# Fitting an antibody Fv to the loops and helix of CyaY

This site on the iron-sulfur cluster assembly protein CyaY mixes acidic and basic side chains with hydrophobic groups and exposed loop backbone. The chemical problem is to cover the greasy parts while finding partners for the polar groups that lose their water.

Target sequence: MKDHEYHALTDAFFQYVEDTVDAGYPDIDCERAGGVLTLSFENKTKVIINKQEPLHQIWVATRENGFHFELQGESWIDNRFGHELKTLLSKACTTQAGEPVQFP

Starting Fv: VH: QVQLVQSGAEVKKPGASVKVSCKASGYTFTDYSLNWMRQAPGQGLEWMGWINLNLGVTTYADKFQGRVTFTLDTSISTAYMELSRLRSDDTAVYYCARLGPGLDEEGGPKWGQGTLVTVSS VL: DVVMTQSPLSLPVTLGQPASISCRSSQSLVDEFGFHELHWYLQKPGQSPQLLIYLHSNRAWGVPDRFSGSGSGTDFTLKISRVEAEDVGVYYCMQQFGRPNTFGQGTKLEIK

All structures and shifts in binding described here are computed, and none has been checked by experiment. Numbering runs sequentially along each chain, with no antibody scheme. Binder residues are labelled heavy or light, and all others belong to the target. Each variant is made from, and compared with, the working design, meaning the best so far.

## CDR-H2 and the light-chain loops

The first variant is heavy N52K, and the predicted result for binding is a large loss. In CDR-H2, the asparagine rests against I77 and hydrogen bonds to the G82 backbone. With lysine, the complex cannot be modelled reliably. A long, charged side chain probably suits this short-range contact poorly.

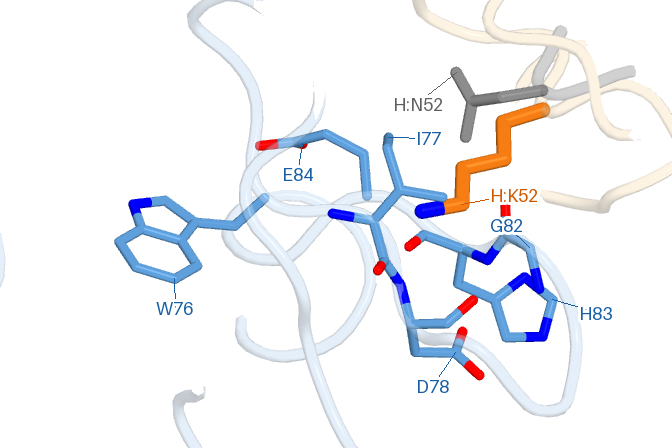
Heavy N52K is overlaid on the earlier pose, with the old side chain gray, the new one orange and target residues, including I77 and G82, blue. Each close-up shows one of several predicted models, with close polar atoms joined by dashes; the description keeps to bonds found in a majority of the models.

Predicted affinity after light F35Q, Q96Y and N101Q: sharply reduced. Light F35 in CDR-L1 normally covers E64, N65 and G66, while in CDR-L3 light Q96 meets F81 and light N101 bonds to the R80 backbone. The variant has no dependable pose, and the blame cannot be divided among its changes.

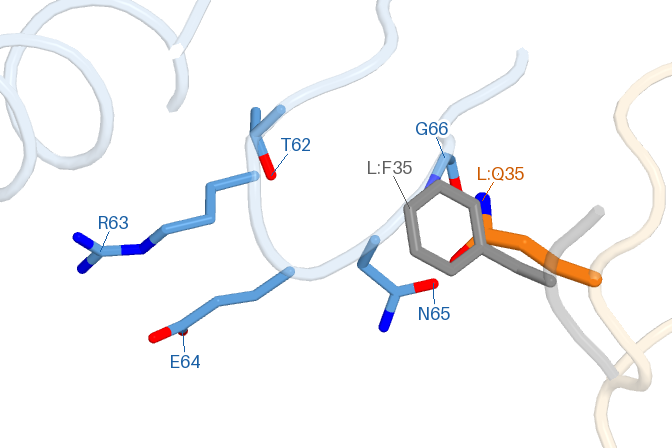
Light F35Q is overlaid on the earlier pose beside target E64, N65 and G66.

With heavy N52D and light F35D, predicted affinity goes down steeply, and no clear binding mode emerges. Aspartate lacks the amide donor that heavy N52 can offer G82, and at light 35 it would put negative charge near E64. Either could be costly.

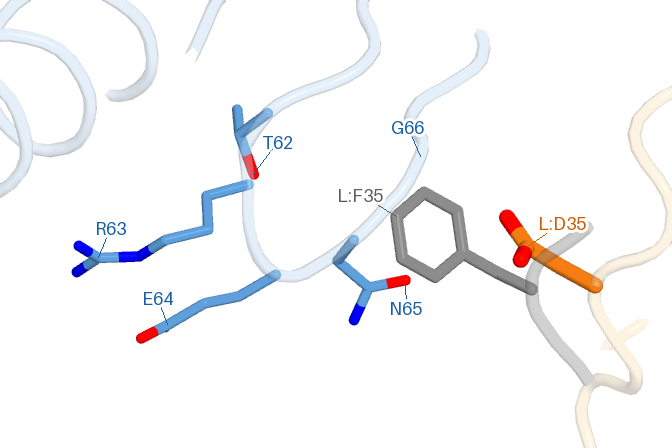
Light F35D is superimposed on the earlier pose near target T62 through G66.

## The helix edge and neighbouring loops

Heavy D31E with heavy D104S is likely a major setback. Heavy D31 in CDR-H1 lies against T87 and forms a salt bridge with K91, whereas heavy D104 in CDR-H3 only grazes E64, K91 and T95. The variant's placement is uncertain, and the old contacts do not explain why such mild changes cost so much.

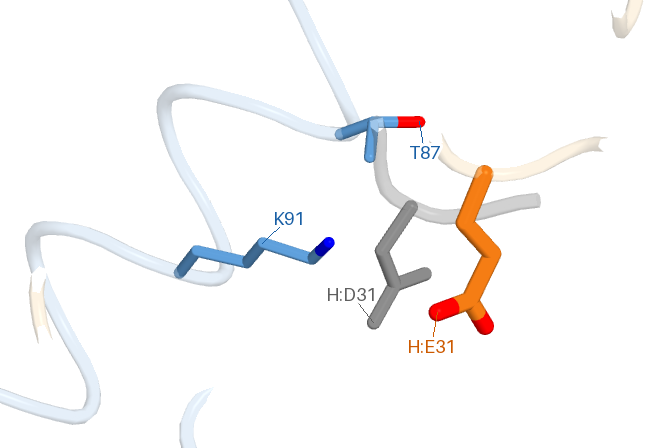
Heavy D31E is shown with target T87 and K91.

For heavy Y32V plus light F35N, computed binding falls far below that of the working design. The changes remove a CDR-H1 ring from K91 and a CDR-L1 ring from the E64 to G66 stretch. Lost aromatic surface is a plausible cause, though there is no trustworthy pose to inspect.

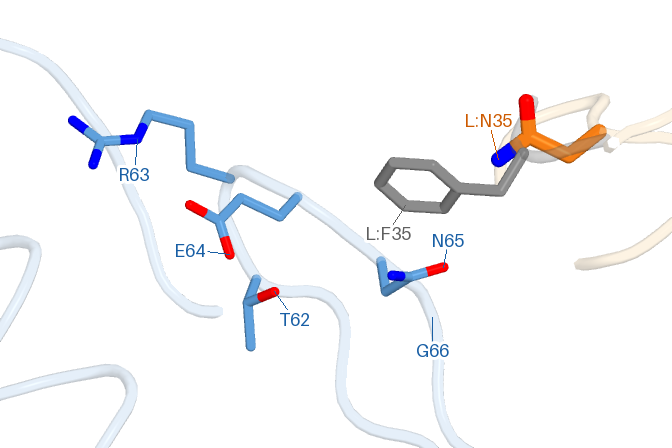
Light F35N appears beside target E64, N65 and G66.

Expected affinity after heavy D104H and light N101E: greatly reduced. Heavy D104 has only glancing contacts, but light N101 hydrogen bonds to the R80 backbone. Glutamate cannot act as a donor there, which may matter, although the model settles on no convincing arrangement.

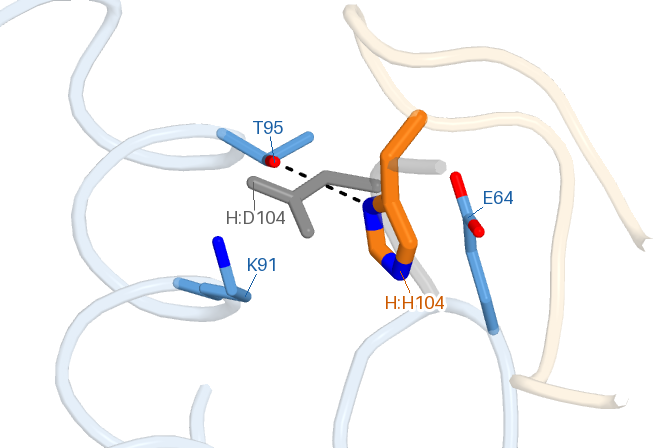
Heavy D104H is shown with target E64, K91 and T95.

## Around target S75, N65 and R80

Predicted affinity for the variant with heavy L55V and light E37Q goes up. In CDR-H2, valine sits against S75, which leucine only brushed. In CDR-L1, glutamine trades a salt bridge with R80 for a hydrogen bond to N65, and elsewhere light R99 loses its backbone bond to N79. Since light D31 also pairs with R80, the extra acid may be dispensable. Both changes enter the working design and share the credit.

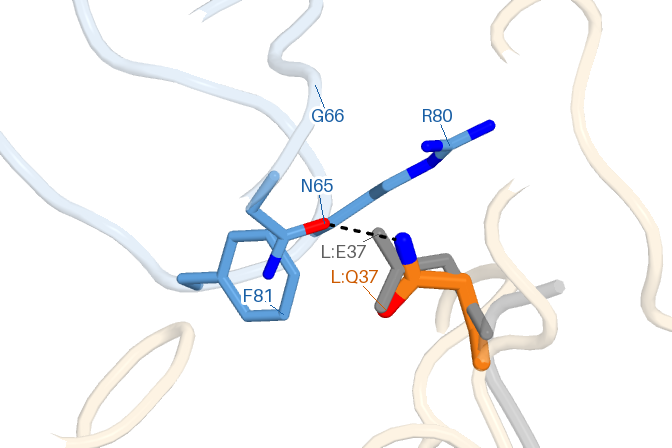
Light E37Q is shown among target N65, G66, R80 and F81.

Combining heavy V55Q, heavy P101W and light F33L is likely a wash. Glutamine adds a hydrogen bond to S75, while tryptophan in CDR-H3 loses the backbone bond that proline makes to N65. Light F33 in CDR-L1 spans W59, A61, G66 and H68, but leucine keeps only A61, and light F35 slips off G66. The gains and losses may cancel, and the changes are not kept.

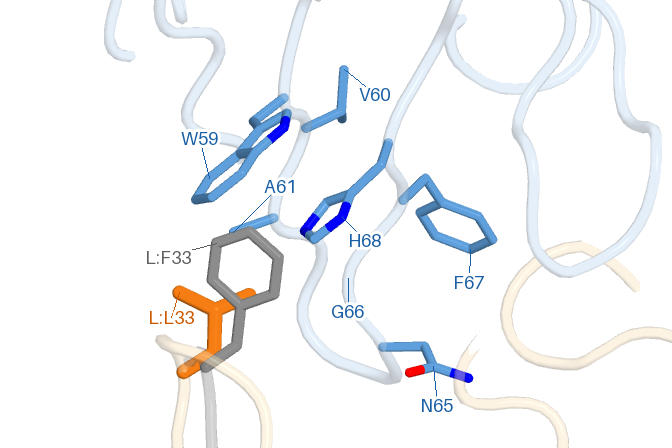
Light F33L faces target W59, A61, G66 and H68.

Next come heavy D31A, heavy W50E and light F35H, and the result is a large predicted loss of binding. They remove the salt bridge to K91, replace the CDR-H2 indole on F81 and G82 with an acid, and make the ring over N65 more polar. No reliable complex is found, and any of the changes could be responsible.

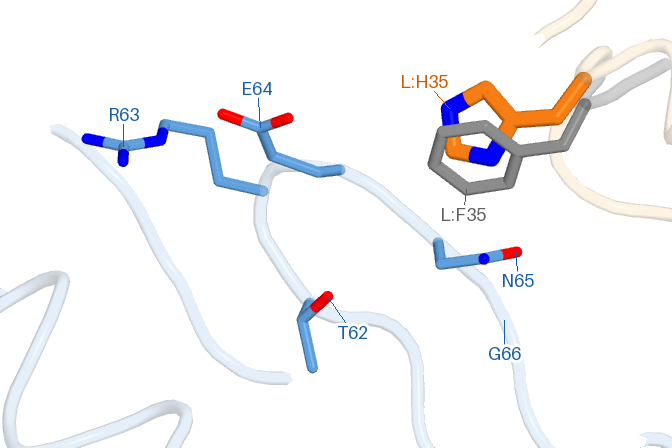
Light F35H is drawn with target T62 through G66.

Modelled affinity after heavy V55H and light D31W: much reduced. The valine contacts S75, and light D31 in CDR-L1 forms a salt bridge with R80. With light 37 already neutral, swapping this acid for a bulky ring may leave R80 poorly compensated, but the variant's pose is too uncertain to tell.

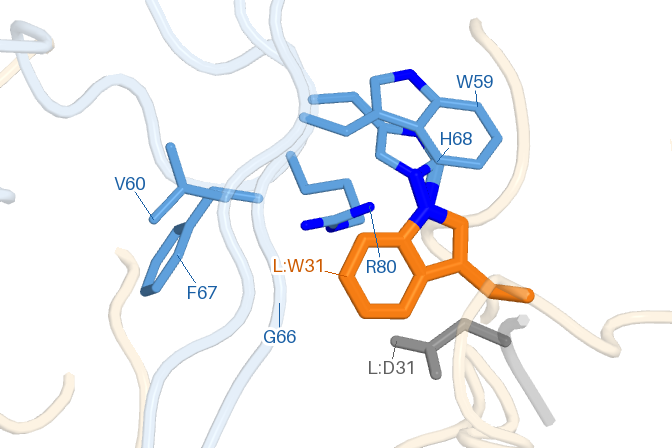
Light D31W is shown near target W59, H68 and R80.

## The F81 loop and its flanks

With heavy S33D and heavy G102S, predicted affinity goes down. In CDR-H1, aspartate stays against G82 but loses serine's hydrogen bond to the F81 backbone, while heavy 102 in CDR-H3 remains peripheral. Heavy L103 gains contacts with K91 and T95, but other heavy-chain contacts with T87, I77 and N65 disappear. A charge held beside the target backbone may be expensive to desolvate.

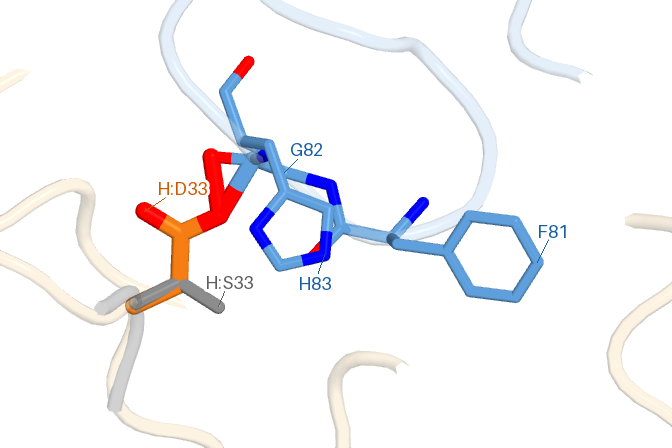
Heavy S33D is shown with target F81, G82 and H83.

Heavy N52H is likely a setback. Histidine still touches I77 but loses the bond to the G82 backbone, and heavy V55 and heavy V57 come away from S75 and I77 respectively. Alongside the lysine and aspartate variants, this suggests that the position needs both the size and the bonding geometry of asparagine.

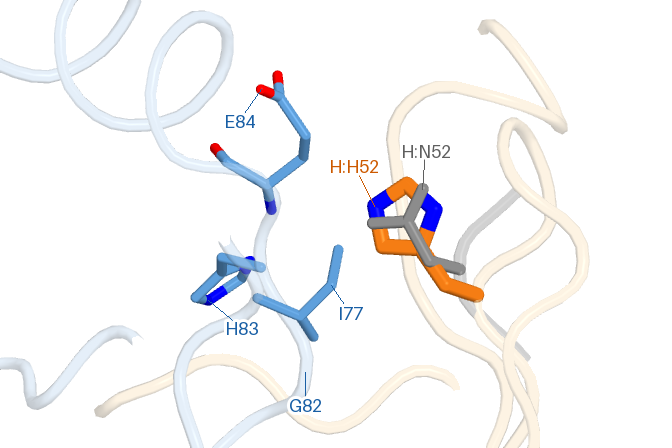
Heavy N52H appears beside target I77, G82, H83 and E84.

For light E32Y with light Q96E, the computed result is weaker binding than the working design. In CDR-L1, tyrosine keeps the contact with W59 but gives up glutamate's packing and hydrogen bond with H68. Light 96 still meets F81, now with a charge. Either the lost bond or an acid against that ring could account for the drop.

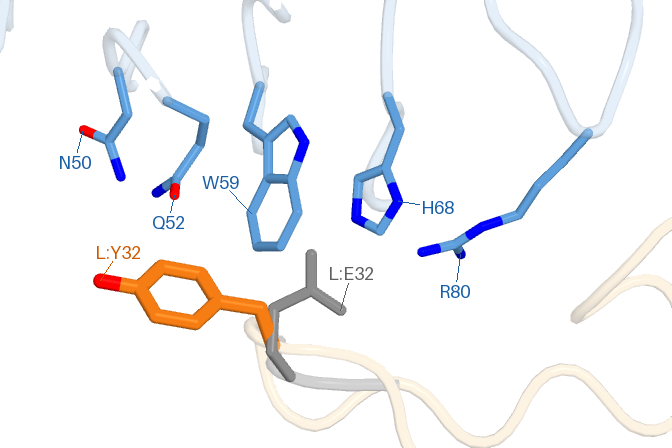
Light E32Y is drawn with target W59, H68 and R80.

Predicted affinity after light F33P and light N101R: reduced. Proline retains only A61 from the broad phenylalanine footprint and may also distort CDR-L1. Arginine bonds to the R80 backbone, which light N101 now hardly reaches in the working design. Heavy L103 picks up K91, while heavy P101 loses its bond to N65, and the new contacts apparently fail to compensate.

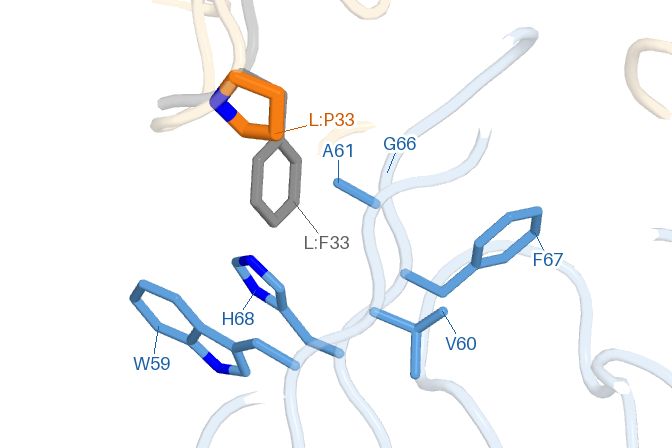
Light F33P faces target W59, A61, G66 and H68.

Predicted affinity for the heavy S33V variant goes up sharply. Valine gives up serine's bond to the F81 backbone and nestles against F81, G82 and H83. Heavy W50 gains a hydrogen bond to the R80 backbone and light Q37 reaches F81, although heavy Y32, V55 and P101 lose their respective contacts with K91, S75 and N65. Compact nonpolar packing seems worth more here than a polar group. This single change is carried forward.

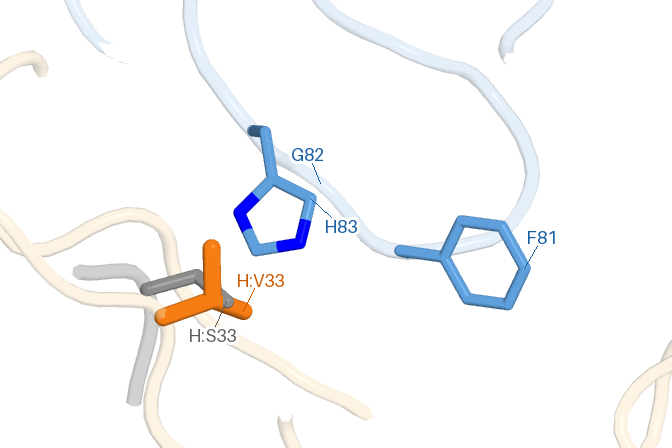
Heavy S33V is shown with target F81, G82 and H83.

The combination of heavy N54K, heavy P101I and light R99K is likely an improvement. In CDR-H2, lysine forms a salt bridge with E84, which asparagine only skimmed. Heavy I101 restores the backbone bond to N65, while light 99 in CDR-L3 goes from a faint contact with N79 to nothing steady. Along the helix, heavy D104 meets T95 and heavy E105 pairs with K91, as heavy D31 stops packing there. Better charge pairing is a reasonable explanation, but no change is tested alone. All three are kept.

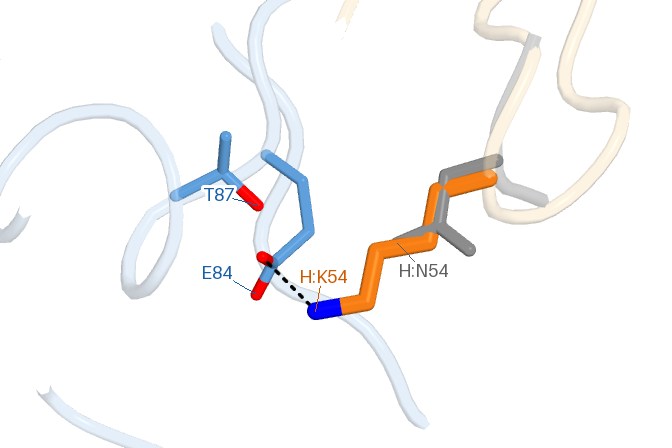
Heavy N54K is shown beside target E84 and T87.

## The interface as a whole

The best design carries heavy S33V, N54K, L55V and P101I with light E37Q and R99K. It is predicted to bind far better than the start, and its interface is modelled with confidence.

Final Fv: VH: QVQLVQSGAEVKKPGASVKVSCKASGYTFTDYVLNWMRQAPGQGLEWMGWINLKVGVTTYADKFQGRVTFTLDTSISTAYMELSRLRSDDTAVYYCARLGIGLDEEGGPKWGQGTLVTVSS VL: DVVMTQSPLSLPVTLGQPASISCRSSQSLVDEFGFHQLHWYLQKPGQSPQLLIYLHSNRAWGVPDRFSGSGSGTDFTLKISRVEAEDVGVYYCMQQFGKPNTFGQGTKLEIK

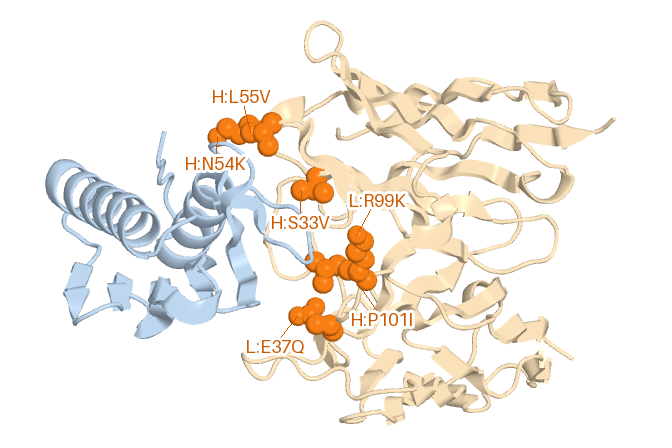
The final complex shows the target in pale blue and the binder in pale orange, with side chains that differ from the start as orange spheres.

The predictions favor a snug fit around the target's R80 to H83 loop. The clearest evidence, from single changes, supports a small branched hydrophobe at heavy 33 and asparagine at heavy 52 for the G82 backbone. Heavy W50 adds aromatic cover beside them.

The remaining preferences come from combined changes and are less certain. They point to an acid at light 31 for R80, glutamate at light 32 for H68, a neutral amide at light 37 for N65 and lysine at heavy 54 for E84. Phenylalanines at light 33 and light 35 cover the surface from W59 to H68. Light 33 accepts leucine in one combination, whereas every variant that replaces light F35 is predicted to bind far worse.

The predictions argue against replacing heavy N52, putting an acid next to F81, swapping light F35 for a polar residue or taking away the acidic partner that light D31 gives R80.